# Side-chain replacements in a minibinder against FtsZ

The target is the cell division protein FtsZ from Prevotellaceae, possibly a single domain of it.

Target sequence: MKGNIKQGQELEALINQITSIPMTVAIKEEDLDYLHQAKAILKRRIHSFPKDDEPRVDSVIRELEDFGNIDYSQYDRIVIQIVTSSAYPLMMNELNRLVSLIDGKFSQAGVLWGIGTDNKLGDKILLQLVCSCQE

Starting binder sequence: NEGKGMNKALREHIEIAEEIEEEIEEAKEEGDEEEVERLKKEYEETIEEGVRATNRRFRRYFKERDQ

Structure prediction before any mutation:
Amino acid sequence: MKGNIKQGQELEALINQITSIPMTVAIKEEDLDYLHQAKAILKRRIHSFPKDDEPRVDSVIRELEDFGNIDYSQYDRIVIQIVTSSAYPLMMNELNRLVSLIDGKFSQAGVLWGIGTDNKLGDKILLQLVCSCQE
Amino acid sequence: NEGKGMNKALREHIEIAEEIEEEIEEAKEEGDEEEVERLKKEYEETIEEGVRATNRRFRRYFKERDQ
């Protein structure tokens, strides 16, 4: 299945991708050390792609909700990195909706947050989600 | 359910930040640009602290579990 991450070189590339993004609150490489012991790792990388005049965050939420073939209940540790441009920064109503979604969808998991900046995004949101379990 | 409360600090800080947003709008209407800038910095610091607090809880919680 696309999004599954194997131990070794693929995982190292994922960790480097996340930690290389400038973040106002940083995820450090050591925060991700536990992934080397994970039994399963699933990655999602979502750019906002709004339909019509909807808010950009709606498209991200819809993609997370519409992908119902994945059973997220097995994952007990979640990393979520939200990236926007300086010109179109993440707004609090957007963050609040994402936190509510994560609380609902991953009610049994611990969550580690990163908030970063990439000025190549224009007005888009990039959301990176890394789900893992030890058993 | 121990994972369920891990976003509590972030939720609380979002609520505070929403109140600061209201104060920013009031300061703008009064034309107090120095207060607007002060409040914008407080807003950003509030969210950063909420994320930091949430991440500290994650680190502490799993450090104990991973031993």

All structures and outcomes here are computed predictions, and none has been measured experimentally.

## 1. Ala17→Glu, Glu21→Met and Ile47→Tyr

The binder variant with Ala17→Glu, Glu21→Met and Ile47→Tyr is predicted to be affinity-reducing. All three original side chains rest against target Met92. Glu17 keeps that contact and Met21 loses it, while the larger Tyr47 also reaches target Leu95 and Ile115 and hydrogen-bonds to the Leu90 backbone. Extra reach evidently does not guarantee a gain, and the starting design remains the parent sequence, on which the next variant is built.

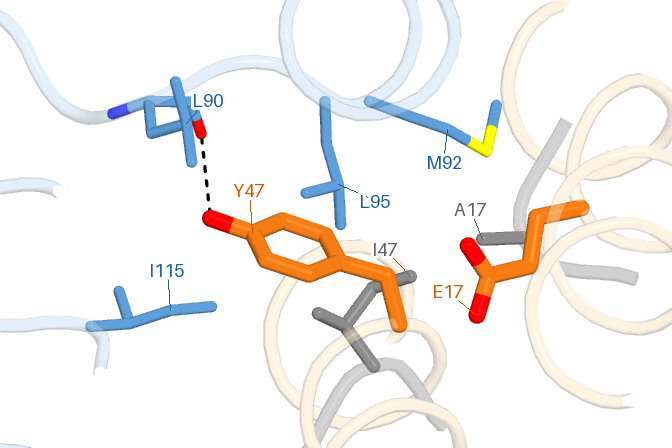
Ile47→Tyr and Ala17→Glu near target Leu90, Met92, Leu95 and Ile115, with old side chains gray, new ones orange and target residues blue. The close-ups each come from a single predicted structure, whose polar contacts are dashed; a bond that most other predictions lack is treated as absent in the text.

## 2. Val51→Ile and Phe58→Leu

The Val51→Ile and Phe58→Leu replacements reduce predicted affinity for the target. Ile51 meets the same partners as valine. Leu58 still lies along the target strand from Gly110 to Leu112 but no longer reaches Tyr34 or Arg77, so losing the broad aromatic ring is the likelier cause, although the pair is tested only together.

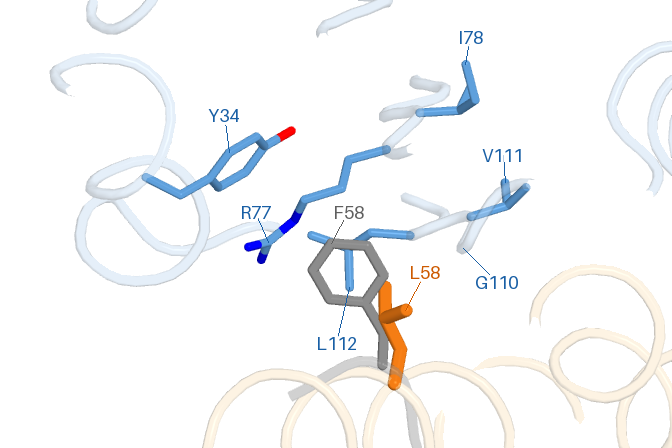
Phe58→Leu beside target Tyr34, Arg77 and Gly110 to Leu112.

## 3. Leu10→Pro, Phe58→Arg and Asp66→Gly

Following Leu10→Pro, Phe58→Arg and Asp66→Gly, modelled affinity decreases sharply relative to the parent sequence. Pro10 gives up leucine's contacts with target Val99 and Trp113, Arg58 trades the ring's packing for a hydrogen bond to the target Ala109 backbone, and Gly66 loses the salt bridge to target Arg77. The binder also shifts on the target. Proline lacks the backbone NH that a helix uses, so it may additionally disturb the first helix.

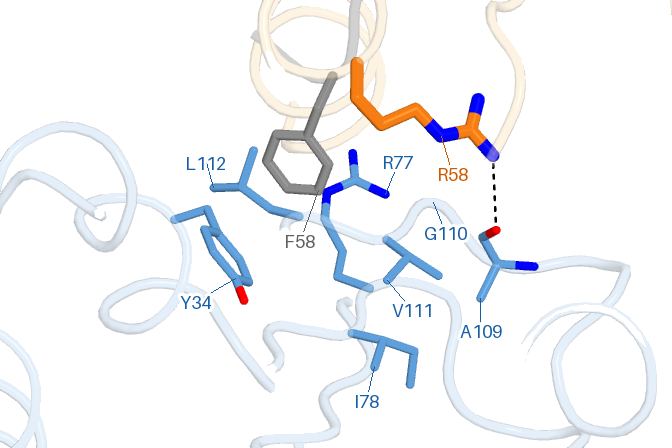
Phe58→Arg with target Tyr34, Arg77 and Ala109 to Leu112.

## 4. Arg65→Lys

The Arg65→Lys variant is expected to bind about as well as the parent sequence. Neither side chain holds a lasting contact with the target here, and both are positively charged, which probably explains the indifference. The replacement is not carried forward.

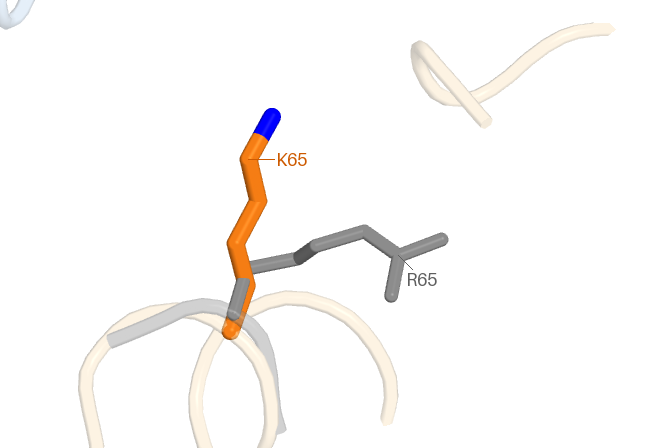
Arg65→Lys, with no target residue near enough to be drawn.

## 5. Lys4→Thr, Arg11→Tyr and Phe62→Trp

After Lys4→Thr, Arg11→Tyr and Phe62→Trp, the interface is predicted to be less stable. Tyr11 lies against target Val99 and hydrogen-bonds to Asp103, but being uncharged it cannot keep arginine's salt bridge to that aspartate. This loss is a plausible cause, since Thr4 gives up only a glancing contact and Trp62 keeps its old partners while adding target Asp76.

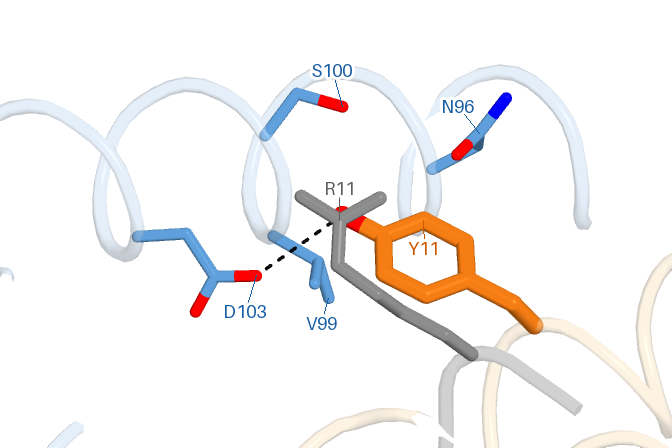
Arg11→Tyr near target Val99, Ser100 and Asp103.

## 6. Val51→Glu

The Val51→Glu variant is classed by prediction as affinity-reducing. Binder Val51 sits in a nonpolar patch formed by target Val25, Trp113 and Ile115. Glutamate gains a hydrogen bond to target Thr24 but loses Trp113. Moving a carboxylate from water into such surroundings probably costs more than the hydrogen bond repays.

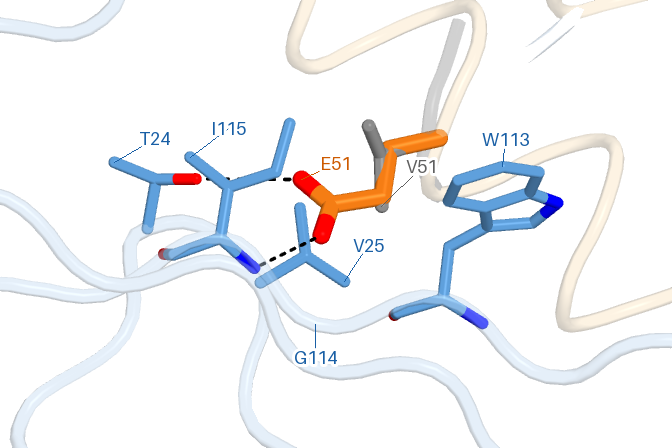
Val51→Glu among target Thr24, Val25, Trp113 and Ile115.

## 7. Lys4→Leu, Leu10→Phe and Glu48→Val

Together, Lys4→Leu, Leu10→Phe and Glu48→Val are roughly neutral for predicted affinity. Leu4 settles onto the target loop at Gln108 and Ala109, whereas Phe10 loses target Trp113 and Val48 only grazes target Val25 and Met92. Binder Asn7 also loses its hydrogen bond to Trp113. Gains and losses may cancel, and the parent sequence is unchanged.

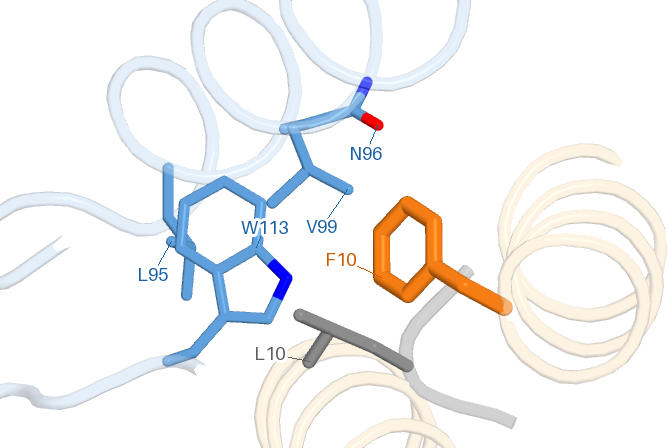
Leu10→Phe near target Leu95, Val99 and Trp113.

## 8. Glu48→Ala

Following Glu48→Ala, computed affinity increases over that of the parent sequence. Glutamate lies against target Val25, which alanine merely brushes, and elsewhere binder Arg65 gains a salt bridge to target Asp76. Removing a charge beside a nonpolar side chain may help. Valine also removes it in variant 7, where its shape or the accompanying replacements could mask a benefit. Ala48 enters the parent sequence.

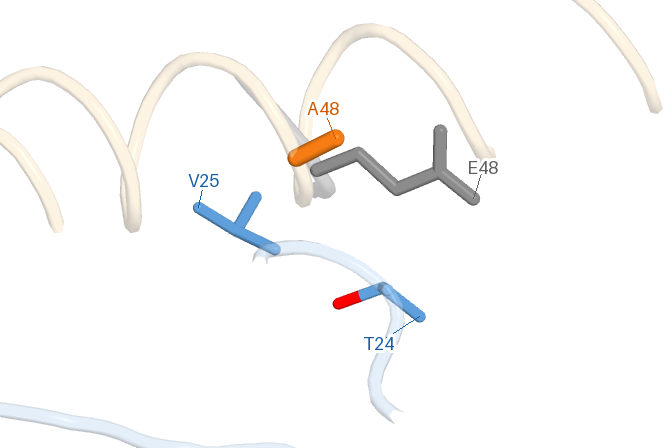
Glu48→Ala beside target Thr24 and Val25.

## 9. Gly3→Glu and Asp66→Ala

The variant with Gly3→Glu and Asp66→Ala is predicted to bind worse. Glu3 finds no stable partner, Ala66 cannot form the salt bridge to target Arg77, and the bridge from binder Arg65 to target Asp76 also disappears. Weaker charge pairing at the end of the second helix is a reasonable explanation, though Glu3 may contribute.

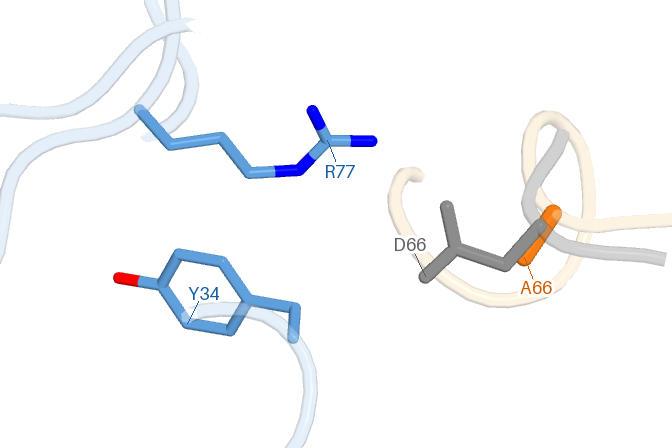
Asp66→Ala with target Tyr34 and Arg77.

## 10. Val51→Ala, Phe58→Ala and Phe62→Ala

After Val51→Ala, Phe58→Ala and Phe62→Ala, the modelled interface is far less stable. Ala51 retains target Val25 but loses Trp113 and Ile115, while Ala58 and Ala62 scarcely reach the surface that the rings cover in the parent sequence. Methyl groups appear too small to fill the space between the second helix and the target strands.

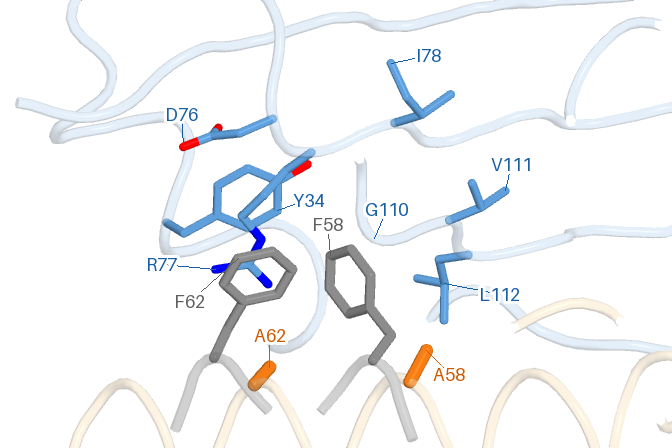
Phe58→Ala and Phe62→Ala facing target Tyr34, Arg77 and Gly110 to Leu112.

## 11. Gly3→Leu and Tyr43→Lys

The combination of Gly3→Leu and Tyr43→Lys is predicted to be affinity-enhancing. Leu3 gives the binder's opening loop a side chain to lay against target Gln108 and Ala109, whereas Lys43 makes less contact with target Met92 than tyrosine does. The new loop packing is an attractive explanation, but neither replacement is tested alone. Both join the parent sequence.

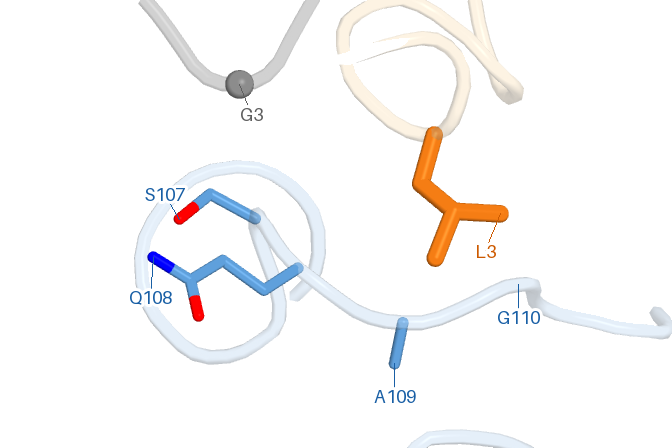
Gly3→Leu near target Ser107 to Gly110, with the old binder laid onto the new pose.

## 12. Asn1→Glu, Leu10→Met and Phe62→Glu

The Asn1→Glu, Leu10→Met and Phe62→Glu replacements reduce expected affinity. Glu1 loses a faint contact with target Gln108, and Met10 keeps target Trp113 while exchanging Val99 for Leu95. Glu62 leaves target Gly110 but gains Tyr34 and a salt bridge to Arg77. These exchanges look fairly even, so the contacts do not readily explain the decline.

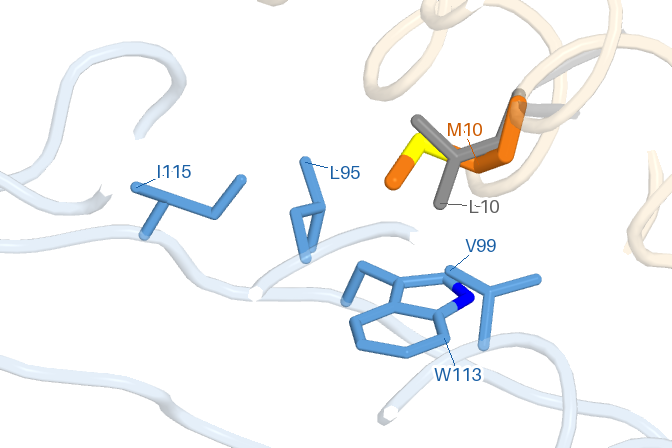
Leu10→Met among target Leu95, Val99, Trp113 and Ile115.

## 13. Asn1→Gln and Ile14→Ala

Following Asn1→Gln and Ile14→Ala, predicted affinity is roughly maintained. Gln1 skims target Gln108 as asparagine does. Ala14 keeps target Leu95, loses Val99 and now meets Asn96 through a backbone hydrogen bond. Binder Glu18 picks up target Asn93 and Asn96, perhaps compensating for the smaller side chain. Neither replacement is kept.

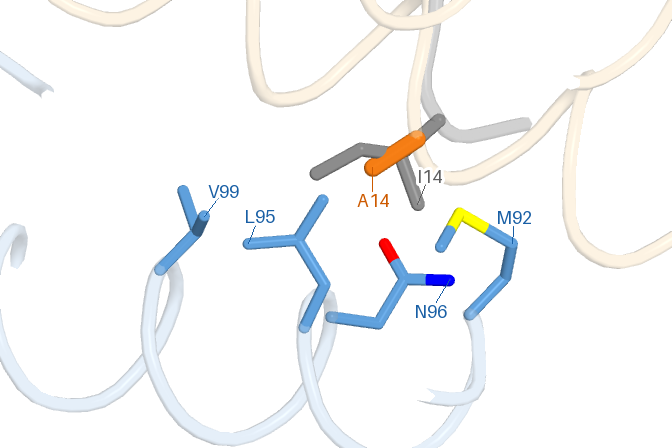
Ile14→Ala opposite target Met92, Leu95, Asn96 and Val99.

## 14. Ile14→Tyr and Thr54→Trp

The variant with Ile14→Tyr and Thr54→Trp is computed to bind worse. Tyr14 gains target Met92 but leaves Leu95 and Val99. Trp54 presses against target Val99 and Trp113 and hydrogen-bonds to the Val111 backbone. Meanwhile binder Asn7 and Leu10 both lose their hold on Trp113, suggesting that the added bulk displaces useful contacts of the first helix.

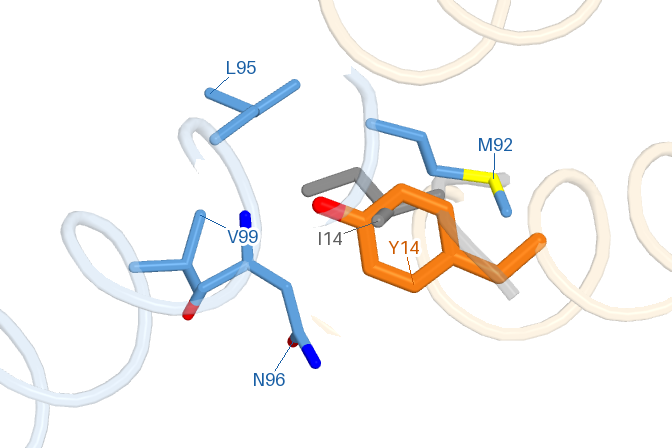
Ile14→Tyr opposite target Met92, Leu95, Asn96 and Val99.

## 15. Arg52→Gln and Phe62→Ala

After Arg52→Gln and Phe62→Ala, the interface is predicted to be about as stable as before. Gln52 preserves the contact with target Val25. Ala62 loses the ring's packing against target Arg77 and Gly110, while binder Tyr61 gains a hydrogen bond to the target Asp76 backbone. Phe62 thus seems dispensable here, which points toward positions 51 and 58 for the large loss in variant 10. The parent sequence stays as it is.

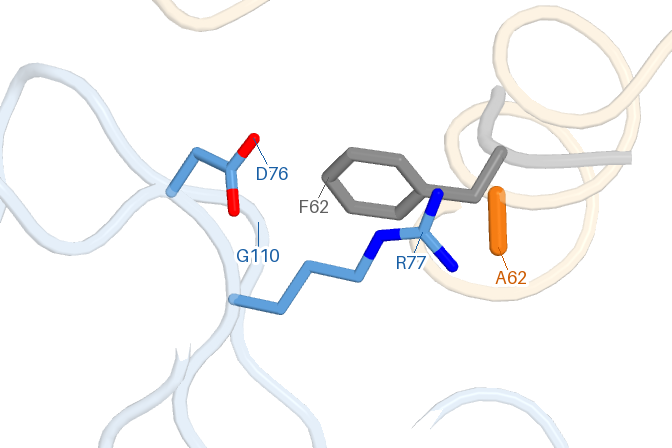
Phe62→Ala near target Asp76, Arg77 and Gly110.

## 16. Met6→Gln, Ala17→Gly and Glu18→Ala

The variant with Met6→Gln, Ala17→Gly and Glu18→Ala is classed as affinity-enhancing in the predictions. Gln6 keeps methionine's contact with target Gly110, adds Val111 and hydrogen-bonds to the backbone of Ala109 and Val111. Gly17 largely withdraws from target Met92, while Ala18 stays against it. An amide can both donate and accept hydrogen bonds, so it suits exposed backbone and may explain the gain, although its effect is not isolated. All three replacements enter the parent sequence.

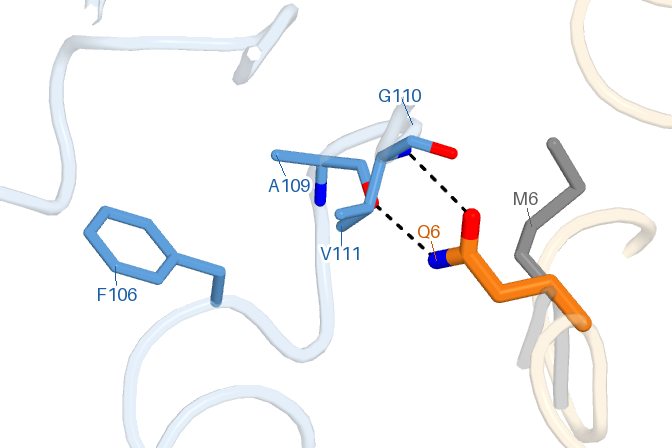
Met6→Gln beside target Phe106 and Ala109 to Val111.

## 17. Gln6→Met, Phe58→Glu and Phe62→Ala

The Gln6→Met, Phe58→Glu and Phe62→Ala replacements reduce modelled affinity. Met6 forfeits the hydrogen bonds to the target backbone, Glu58 loses target Tyr34 and Leu112, and Ala62 hardly reaches target Arg77. Since Ala62 is tolerated in variant 15, the other two replacements are the likelier causes.

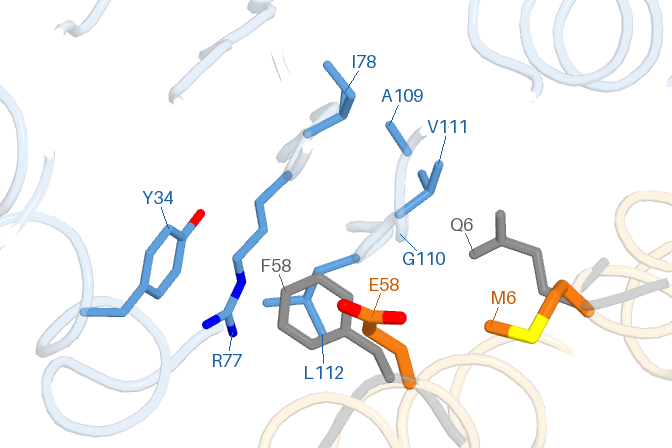
Phe58→Glu and Gln6→Met with target Tyr34, Arg77 and Ala109 to Leu112.

## 18. Gly17→Trp, Phe58→Arg and Phe62→Arg

Following Gly17→Trp, Phe58→Arg and Phe62→Arg, predicted affinity falls far below that of the parent sequence. Trp17 rests on target Met92, and Arg62 loses most of the ring's contact. Arg58 still covers the target strand and hydrogen-bonds to Tyr34 and the Gly110 backbone, but it brings a positive charge close to target Arg77. Repulsion may add to the cost of losing the aromatic rings.

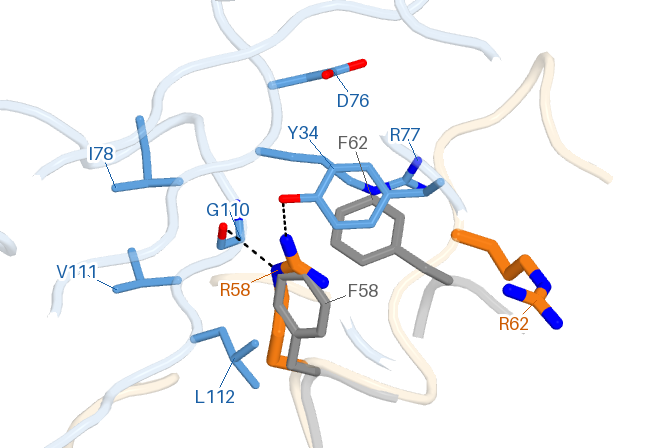
Phe58→Arg and Phe62→Arg near target Tyr34, Asp76, Arg77 and Gly110 to Leu112.

## The resulting design and what the target favors

The best design is variant 16, which is predicted to bind far better than the start. It carries Gly3→Leu, Met6→Gln, Ala17→Gly, Glu18→Ala, Tyr43→Lys and Glu48→Ala.

Final binder sequence: NELKGQNKALREHIEIGAEIEEEIEEAKEEGDEEEVERLKKEKEETIAEGVRATNRRFRRYFKERDQ

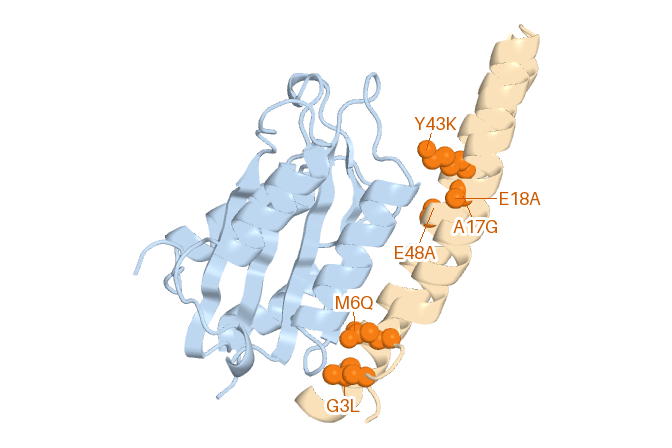
The final complex, with the target pale blue, the binder pale orange and side chains that differ from the start as orange spheres.

The predictions favor a nonpolar core on the binder: phenylalanine at 58 over target Tyr34 and Gly110 to Leu112, valine at 51 against target Val25, Trp113 and Ile115, and leucine at 10 against target Val99 and Trp113. Every variant that replaces Phe58 fares worse, though always alongside other changes. Binder Ile14 and Ile47 cover target Met92 and Leu95, but position 14, like 62, can tolerate alanine.

Around that core, the favored designs match polar groups to their partners. Binder Gln6 and Asn55 hydrogen-bond to the target backbone, and Asn7 to target Asp103 and Trp113. Binder Arg11, Arg59 and Asp66 pair with target Asp103, Asp31 and Arg77, respectively. Alanine is preferred to glutamate at binder position 48, and leucine at 3 appears to suit the target loop around Ala109.

The predictions argue against a carboxylate at binder position 51 and, less directly, against a charged or smaller side chain at 58, proline in the first helix, loss of the salt bridges at 11 and 66, and bulk that draws Asn7 and Leu10 away from target Trp113.